# Fitting a minibinder to a Psychromonas protein

The surface this binder covers is a set of helices displaying aliphatic and aromatic side chains, bordered by lysines and arginines and adjoined by a basic N-terminal loop. It belongs to a 4Fe-4S ferredoxin-type domain-containing protein from an unclassified Psychromonas, and the sequence may represent just one domain.

Target sequence: MRKKPDCKTAMLNIITLVKEYFPFEDSNINICGDTCVGCPKKSIELVETEIMHWESALACGETPTFKDISGFAKLCKNVRRGLVRNGLLS

The starting minibinder, 89 residues long: PDAIDRMARENGEDRLEFRLMFSFLLNEFRFQVGDEIGEMSEAELDAEARDFAREYIREVGEDEDDEEENRRMLRWARLAIRFLRAQAQ

Predicted structure:
């Protein structure tokens, strides 16, 4: 049997990358013109909430599964695509 | 960095999803094979990638029983372990 997967470190690395791709601290993200499609603010909040969840869970000793890793990556992809479509990210 | 973005474009993958999952794969292969990667044959590298992809699909595939998704993970695992091998030189 190969070594147990190191998904805790993997999730920490992913969170770091996500924070680089999403401007959580940028006040411009709170501006949404009349042409916005969907709800960009809620989508960004969803990603931010998921980050806080995993940061807390990891601090409490929980280990993410492969499914958790996959789901988070897909969530971030979908949210980023929405922000790009609305002109809020490049 | 640029190489990872190029790989995403060449494989038609979403840039963010690919970068996040590639980071995951590199971390796992560094953890599993470490410094021995430079001594592995091409067959051994491919076997390691296939073994990881099988384990991943077994755990994730019940929600995404899509053959294309499974091929994508195997392709990404193969790319990741070879990228790691190239870095070890």
């Amino acid at each position: 049997m190969r070594k147990k997967p190191d998904c805790k470190t993997a999730m920490l690395n992913i969170i770091t990358l996500v924070k680089e791709y999403f401007p959580f601290e940028d006040s411009n993200i709170n501006i949404c013109g009349d042409t916005c499609v969907g709800c960009p603010k809620k989508s960004i909040e969803l990603v931010e909430t998921e980050i806080m969840h995993w940061e807390s869970a990891l601090a409490c000793g929980e280990t993410p599964t492969f499914k958790d890793i996959s789901g988070f990556a897909k969530l971030c992809k979908n949210v980023r695509r929405g922000l790009v479509r609305n002109g809020l990210l490049s | 960095p640029d190489a990872i973005d190029r790989m995403a474009r060449e494989n038609g993958e979403d840039r963010l999803e690919f970068r996040l999952m590639f980071s995951f794969l590199l971390n796992e292969f560094r953890f599993q094979v470490g410094d021995e990667i430079g001594e592995m044959s091409e067959a051994e590298l491919d076997a390691e990638a296939r073994d990881f992809a099988r384990e991943y699909i077994r755990e994730v595939g019940e929600d995404e029983d899509d053959e294309e998704e499974n091929r994508r993970m195997l392709r990404w695992a193969r790319l990741a372990i070879r990228f790691l091998r190239a870095q070890a030189q």

All structures and outcomes here come from computation, and none has been measured at the bench. Each variant edits the best design so far and is compared with it. Edits always refer to the binder, which meets the target mainly through its helices 2 and 4.

## Helix 2 and its neighbours

Variant 1 combines F22M, N27H, Q32N and E48D. Binder Asn27 and Gln32 hydrogen-bond to the target backbone at Asp6 and Lys3, binder Glu48 pairs with target Arg2, and binder Phe22 has no lasting contact. How does the complex respond?

Result: The modelled interface deteriorates sharply, and the binder cannot be placed reliably. Shorter side chains may loosen the hold on the target loop, but no single edit can be blamed.

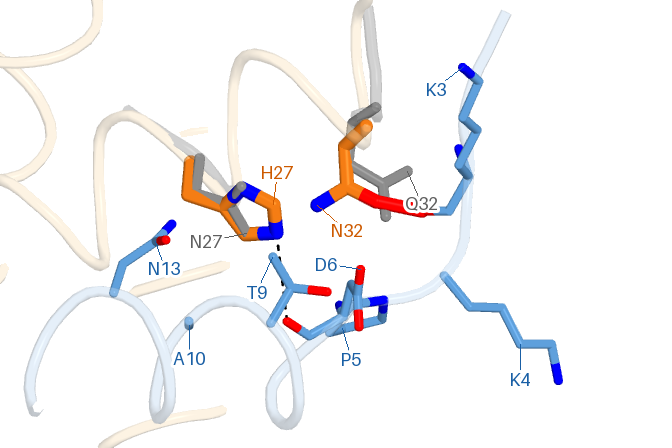
N27H and Q32N near target Lys3, Asp6 and Thr9, with old side chains gray, new ones orange and target residues blue. Throughout, dashed lines are the polar contacts of just the one model drawn; the text counts only contacts that most of the models share.

Variant 2 makes S23Y, where the binder's serine only grazes target Asn13 and Leu17. What does an aromatic ring do here?

Result: It is predicted to destabilize the complex greatly. The tyrosine rests against target Leu17, while binder Asp14 switches its salt bridge from target Arg81 to Arg80. The added bulk may shift how the helix sits.

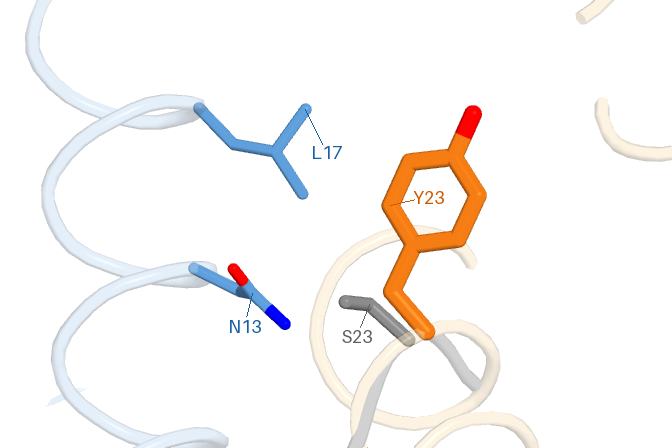
S23Y beside target Asn13 and Leu17.

Variant 3 makes M21I at a methionine lying against target Ile69 and Ala73. Does the shape of a hydrophobic side chain matter?

Result: The modelled interface deteriorates. Isoleucine keeps target Ala73 but loses Ile69, probably because its shorter, branched chain lacks methionine's reach.

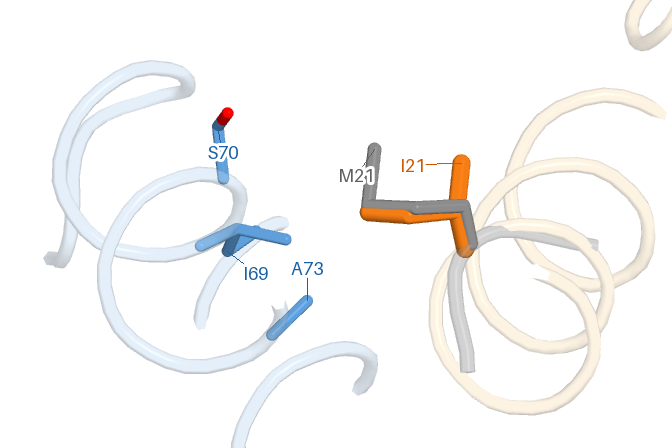
M21I with target Ile69, Ser70 and Ala73.

Variant 4 carries R19A, Y56R, E62N and E69D. Binder Arg19 leans on target Leu17 and Tyr21, binder Tyr56 meets target Phe66 and Ser70, and the glutamates pair with target Lys67 and Lys74. What follows?

Result: A large destabilization is predicted. Binder Ala19 hardly reaches its neighbours, and the hydrogen bond to target Ser70 and salt bridge to Lys67 vanish, though binder Asp69 retains its pairing. These losses, with others at the target loop, plausibly add up.

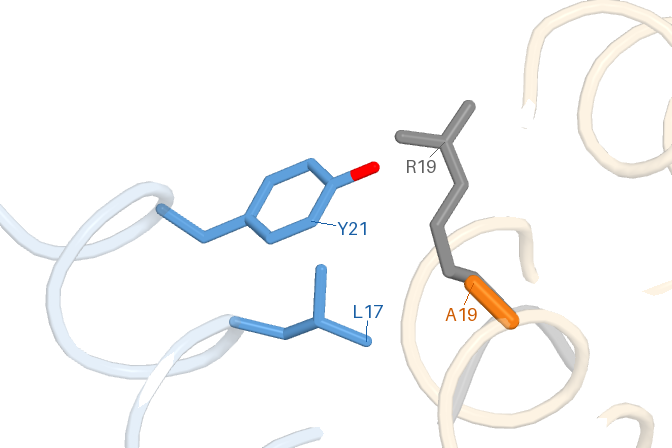
R19A opposite target Leu17 and Tyr21.

Variant 5 brings R15E, F24L, G38P and R85F. Binder Arg15 sits near the like charge of target Arg80, and binder Phe24 nestles among target Ala10, Phe66 and Ile69. The other two positions lack stable contacts. How does this combination fare?

Result: The modelled interface deteriorates severely, leaving no trustworthy arrangement. Any relief of charge repulsion may be outweighed by the lost ring or by a proline straining binder helix 3.

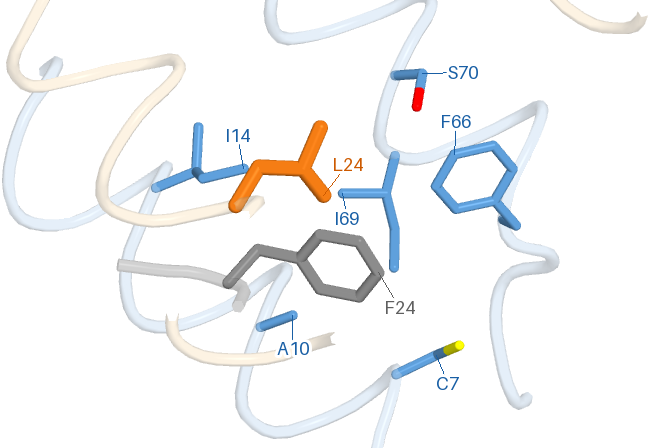
F24L among target Ala10, Phe66 and Ile69.

## Behind the contact face

Variant 6 makes F29Y, adding a hydroxyl to a binder ring that has no persistent target contact. Does the interface notice?

Result: The edit is predicted to destabilize the complex strongly, and no dependable placement emerges. The contacts do not explain this; perhaps the polar group disturbs the binder's own packing.

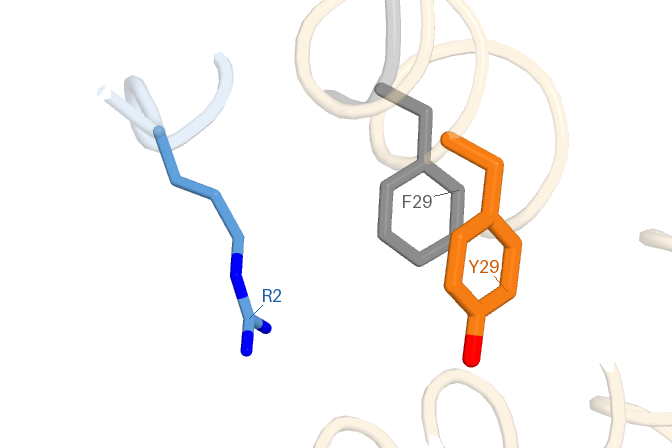
F29Y with target Arg2.

Variant 7 makes L84F in binder helix 5, also without persistent target contact. What comes of a larger hydrophobic side chain here?

Result: The modelled interface improves, and L84F is carried forward. The phenylalanine stays off the target, while binder Asp14 gains a salt bridge to target Arg80 and binder Arg19 leaves target Tyr21. The benefit is presumably indirect, through packing within the binder.

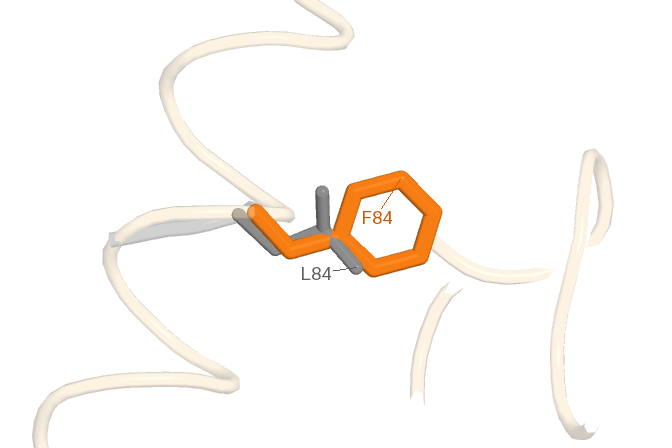
L84F, with no target residue near enough to draw.

## The target's N-terminal loop and Phe66

Variant 8 combines E28M, Q32D, Y56W and E59Y. Binder Glu28 engages target Arg2, Pro5 and Asp6, and binder Gln32 holds target Arg2 and Lys3. Binder Tyr56 and Glu59 both touch target Phe66. What happens when both patches change?

Result: The edits are predicted to destabilize the complex greatly, with no reliable structure to inspect. Neither methionine nor charged aspartate can donate a side-chain hydrogen bond, and methionine is a poor acceptor, so the loop may lose anchors. The larger rings could also contribute.

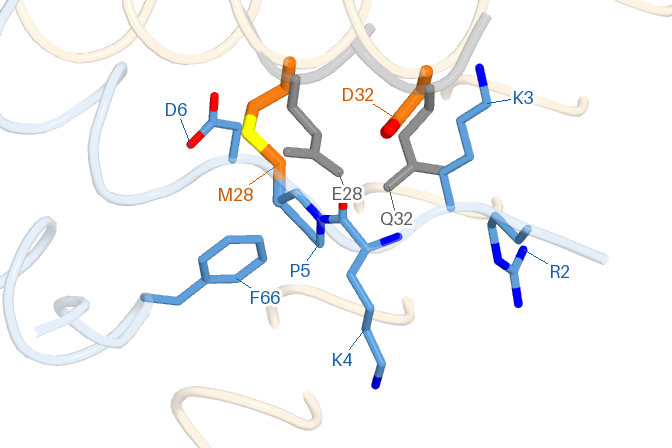
Q32D and E28M near target Arg2, Lys3, Pro5 and Asp6.

Variant 9 carries N27H, E28N, F31R and D51L. Binder Asn27 and Glu28 bond to the backbone of target Asp6, binder Phe31 covers target Lys3 and Asp6, and binder Asp51 has no regular partner. How does the loop take these edits?

Result: They are predicted to stabilize the complex, and all four join L84F in the best design so far. Binder His27 hydrogen-bonds to target Asp6, binder Asn28 keeps the backbone bond, and binder Arg31 adds one to the backbone of target Lys4. Binder Leu51 now lies against target Arg2.

A fuller grip on the loop is the likely reason, though the credit cannot be divided. N27H also appears in variant 1, a reminder that a group's outcome says little about each member.

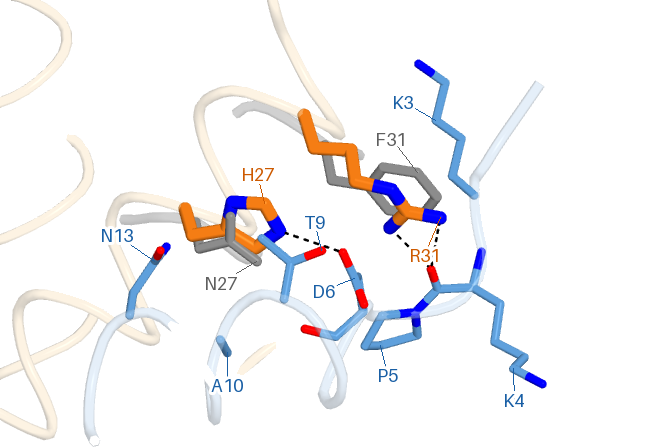
F31R and N27H along target Lys3, Lys4, Asp6 and Thr9.

Variant 10 makes R19L, L51R, F52P and E55L. Binder Arg19 touches target Tyr21, binder Leu51 touches target Arg2, and binder Phe52 spans target Pro5 and Phe66, which binder Glu55 only skims. What is the net effect?

Result: The modelled interface deteriorates greatly. The new leucines find target contacts, but binder Pro52 makes none and binder Arg51 puts positive charge beside target Arg2. Proline probably also distorts helix 4, since it lacks a backbone amide hydrogen.

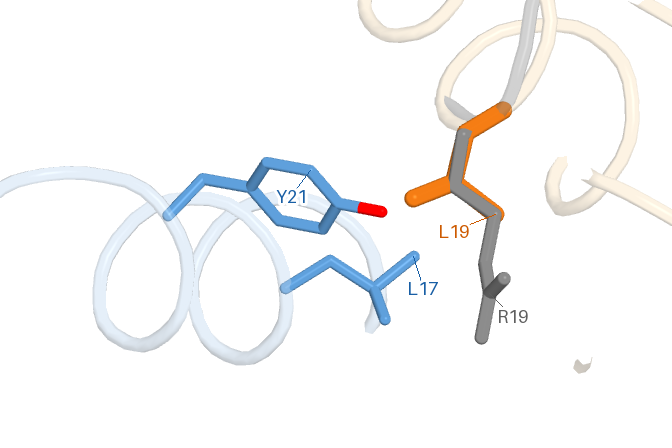
R19L beside target Leu17 and Tyr21.

## The hydrophobic centre

Variant 11 brings L20F, M21K, F24H and E48F. Binder Leu20 fits among target Ile14, Leu17, Val18, Ala73 and Cys76. Binder Met21 and Phe24 share target Ile69, and binder Glu48 pairs with target Arg2. What do these changes in size and polarity bring?

Result: A severe destabilization is predicted, and the binder's position becomes uncertain. Burying lysine and histidine against a nonpolar surface is probably costly, as may be crowding at position 20 or removing the salt bridge.

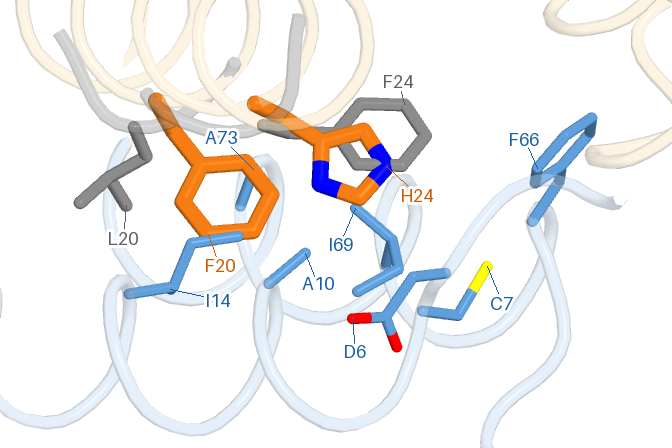
L20F and F24H, overlaid on the earlier design's pose, near target Ala10, Ile14, Ile69 and Ala73.

Variant 12 combines R19M, F24L, Y56I and V60N. Binder Arg19 meets target Tyr21, while binder Phe24, Tyr56 and Val60 surround target Phe66. How do smaller side chains perform?

Result: The modelled interface deteriorates. Binder Leu24 keeps target Ala10 and Ile69 but misses Phe66, binder Ile56 cannot bond to target Ser70, and the other replacements make only glancing contact. Thinner packing around target Phe66 is a plausible cause.

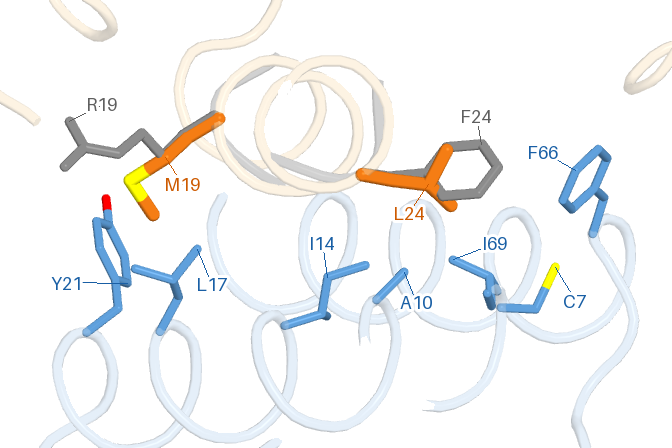
F24L and R19M with target Ala10, Tyr21, Phe66 and Ile69.

Variant 13 carries L16F, L20I, N28Q and F83H. Binder Leu16 contacts target Tyr21, Phe22, Cys76 and Arg80. In the binder, Leu20 fills the central hollow, Asn28 holds the target loop and Phe83 lacks a target partner. What does this reshaping do?

Result: It is predicted to destabilize the complex strongly. Binder Phe16 adds target Val18 and Lys77, and binder Gln28 preserves its loop contacts, but binder Ile20 retains only target Ile14. The ring's gains apparently fail to offset a poorer fit elsewhere.

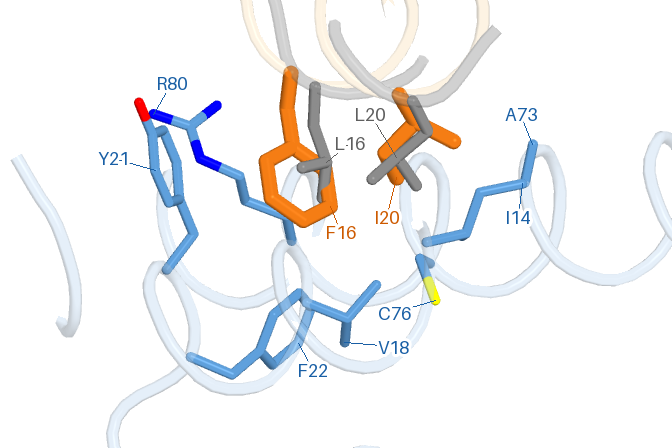
L16F and L20I among target Ile14, Val18, Tyr21 and Cys76.

Variant 14 makes F24L, Q32H, E48R and F52S. Binder Phe24 and Phe52 both contact target Phe66, while binder Gln32 and Glu48 engage target Arg2. Where does this leave the complex?

Result: The modelled interface deteriorates drastically, with no convincing docking. Removing both rings and turning a salt bridge into a potential repulsion are reasonable suspects.

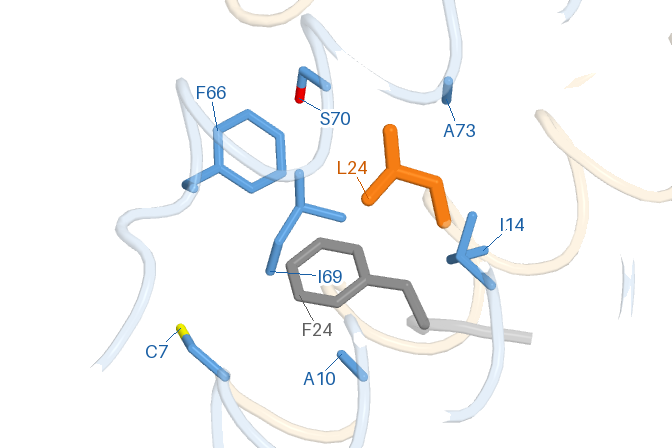
F24L near target Ala10, Phe66 and Ile69.

Variant 15 brings L16E, L20M, L51V and Y56H. Binder Leu16 and Leu20 share target Cys76, binder Leu51 touches target Arg2, and binder Tyr56 meets target Phe66 and Ser70. How is a charge received at the edge of the nonpolar patch?

Result: Together the edits are predicted to destabilize the complex greatly. Binder Glu16 forms a salt bridge with target Arg80 but gives up Phe22 and Cys76. Binder Met20 loses target Leu17 and Val18, and binder His56 moves to target Pro5. The new ion pair seems a poor exchange for that packing.

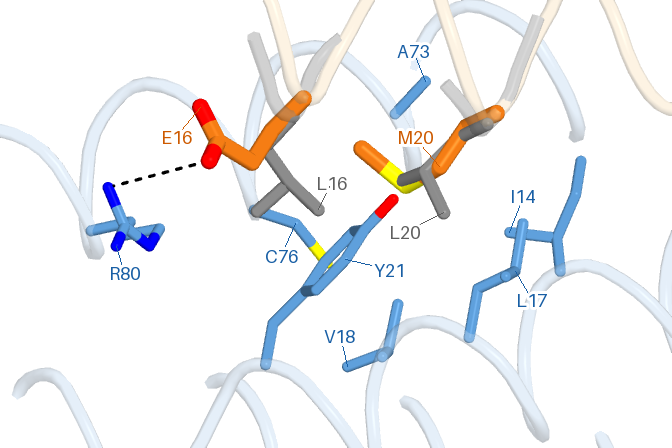
L20M and L16E with target Leu17, Val18, Cys76 and Arg80.

## The charged rim

Variant 16 combines E17S, R31E, E48Q and E59W. Binder Glu17 and Glu48 pair with target Lys77 and Arg2, binder Arg31 bonds to the target loop, and binder Glu59 touches target Phe66. What comes of redistributing charge?

Result: The modelled interface deteriorates steeply, and no placement is credible. Lost salt bridges and a new acid near target Asp6 could both contribute.

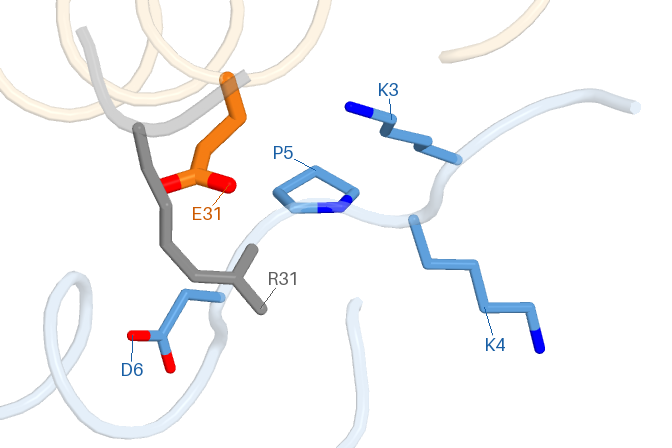
R31E beside target Lys3, Lys4, Pro5 and Asp6.

Variant 17 makes E64N at a binder loop position without lasting target contact. Does this charge matter?

Result: The modelled interface is essentially unchanged, and the edit is not kept. The asparagine also stays clear of the target. Binder Glu62 loses its salt bridge to target Lys67, suggesting that this pair contributes little.

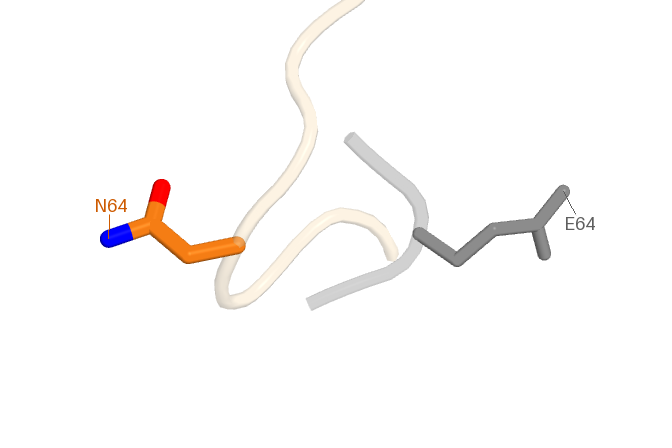
E64N, with the old binder overlaid on the new pose and no target residue near enough to draw.

Variant 18 makes Q32Y. The binder's glutamine lies against target Arg2 and hydrogen-bonds to the backbone of target Lys3. How does a ring compare with an amide?

Result: The edit is predicted to destabilize the complex. Tyrosine spreads over target Arg2, Lys3 and Pro5 but lacks the hydrogen bond, and binder Arg31 loses its hold on target Lys3. Well-placed polar bonds appear to matter more here than added surface.

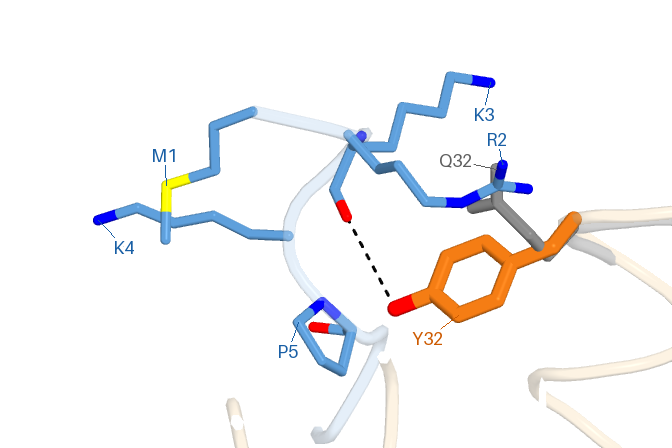
Q32Y against target Arg2, Lys3 and Pro5.

## The whole interface

The best design overall carries N27H, E28N, F31R, D51L and L84F. Its interface is confidently modelled and improves on the starting one.

Final sequence: PDAIDRMARENGEDRLEFRLMFSFLLHNFRRQVGDEIGEMSEAELDAEARLFAREYIREVGEDEDDEEENRRMLRWARLAIRFFRAQAQ

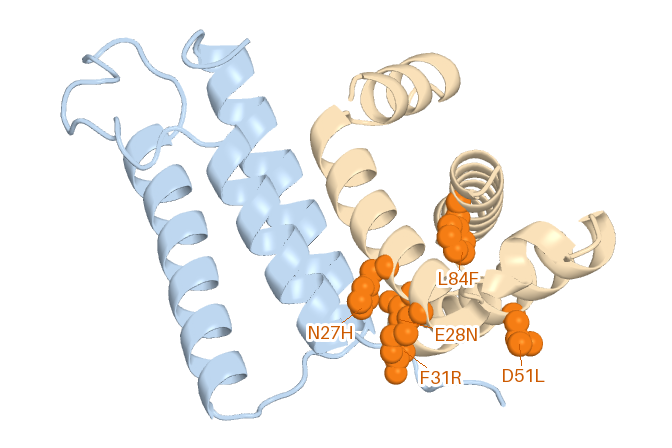
The final complex, with the target pale blue, the binder pale orange and side chains that differ from the start as orange spheres.

The predictions favor a nonpolar stripe on binder helix 2, made of Leu16, Leu20, a long Met21 and an aromatic Phe24, with binder Phe52 and Tyr56 helping to enclose target Phe66. Of these, only Met21 is tested alone, so the other preferences are inferred from combinations.

At the target's N-terminal loop, they favor hydrogen-bonding side chains, namely binder His27, Asn28, Arg31 and Gln32, with Leu51 alongside. Binder Glu17, Glu48 and Glu69 complement target Lys77, Arg2 and Lys74 around the rim. Away from the target, phenylalanine is preferred at binder positions 29 and 84.

The predictions argue against tyrosine at binder positions 23, 29 and 32, and against isoleucine at 21. More tentatively, they advise avoiding prolines within helices, charges in the nonpolar stripe, smaller side chains around target Phe66, and arginines facing target Arg2.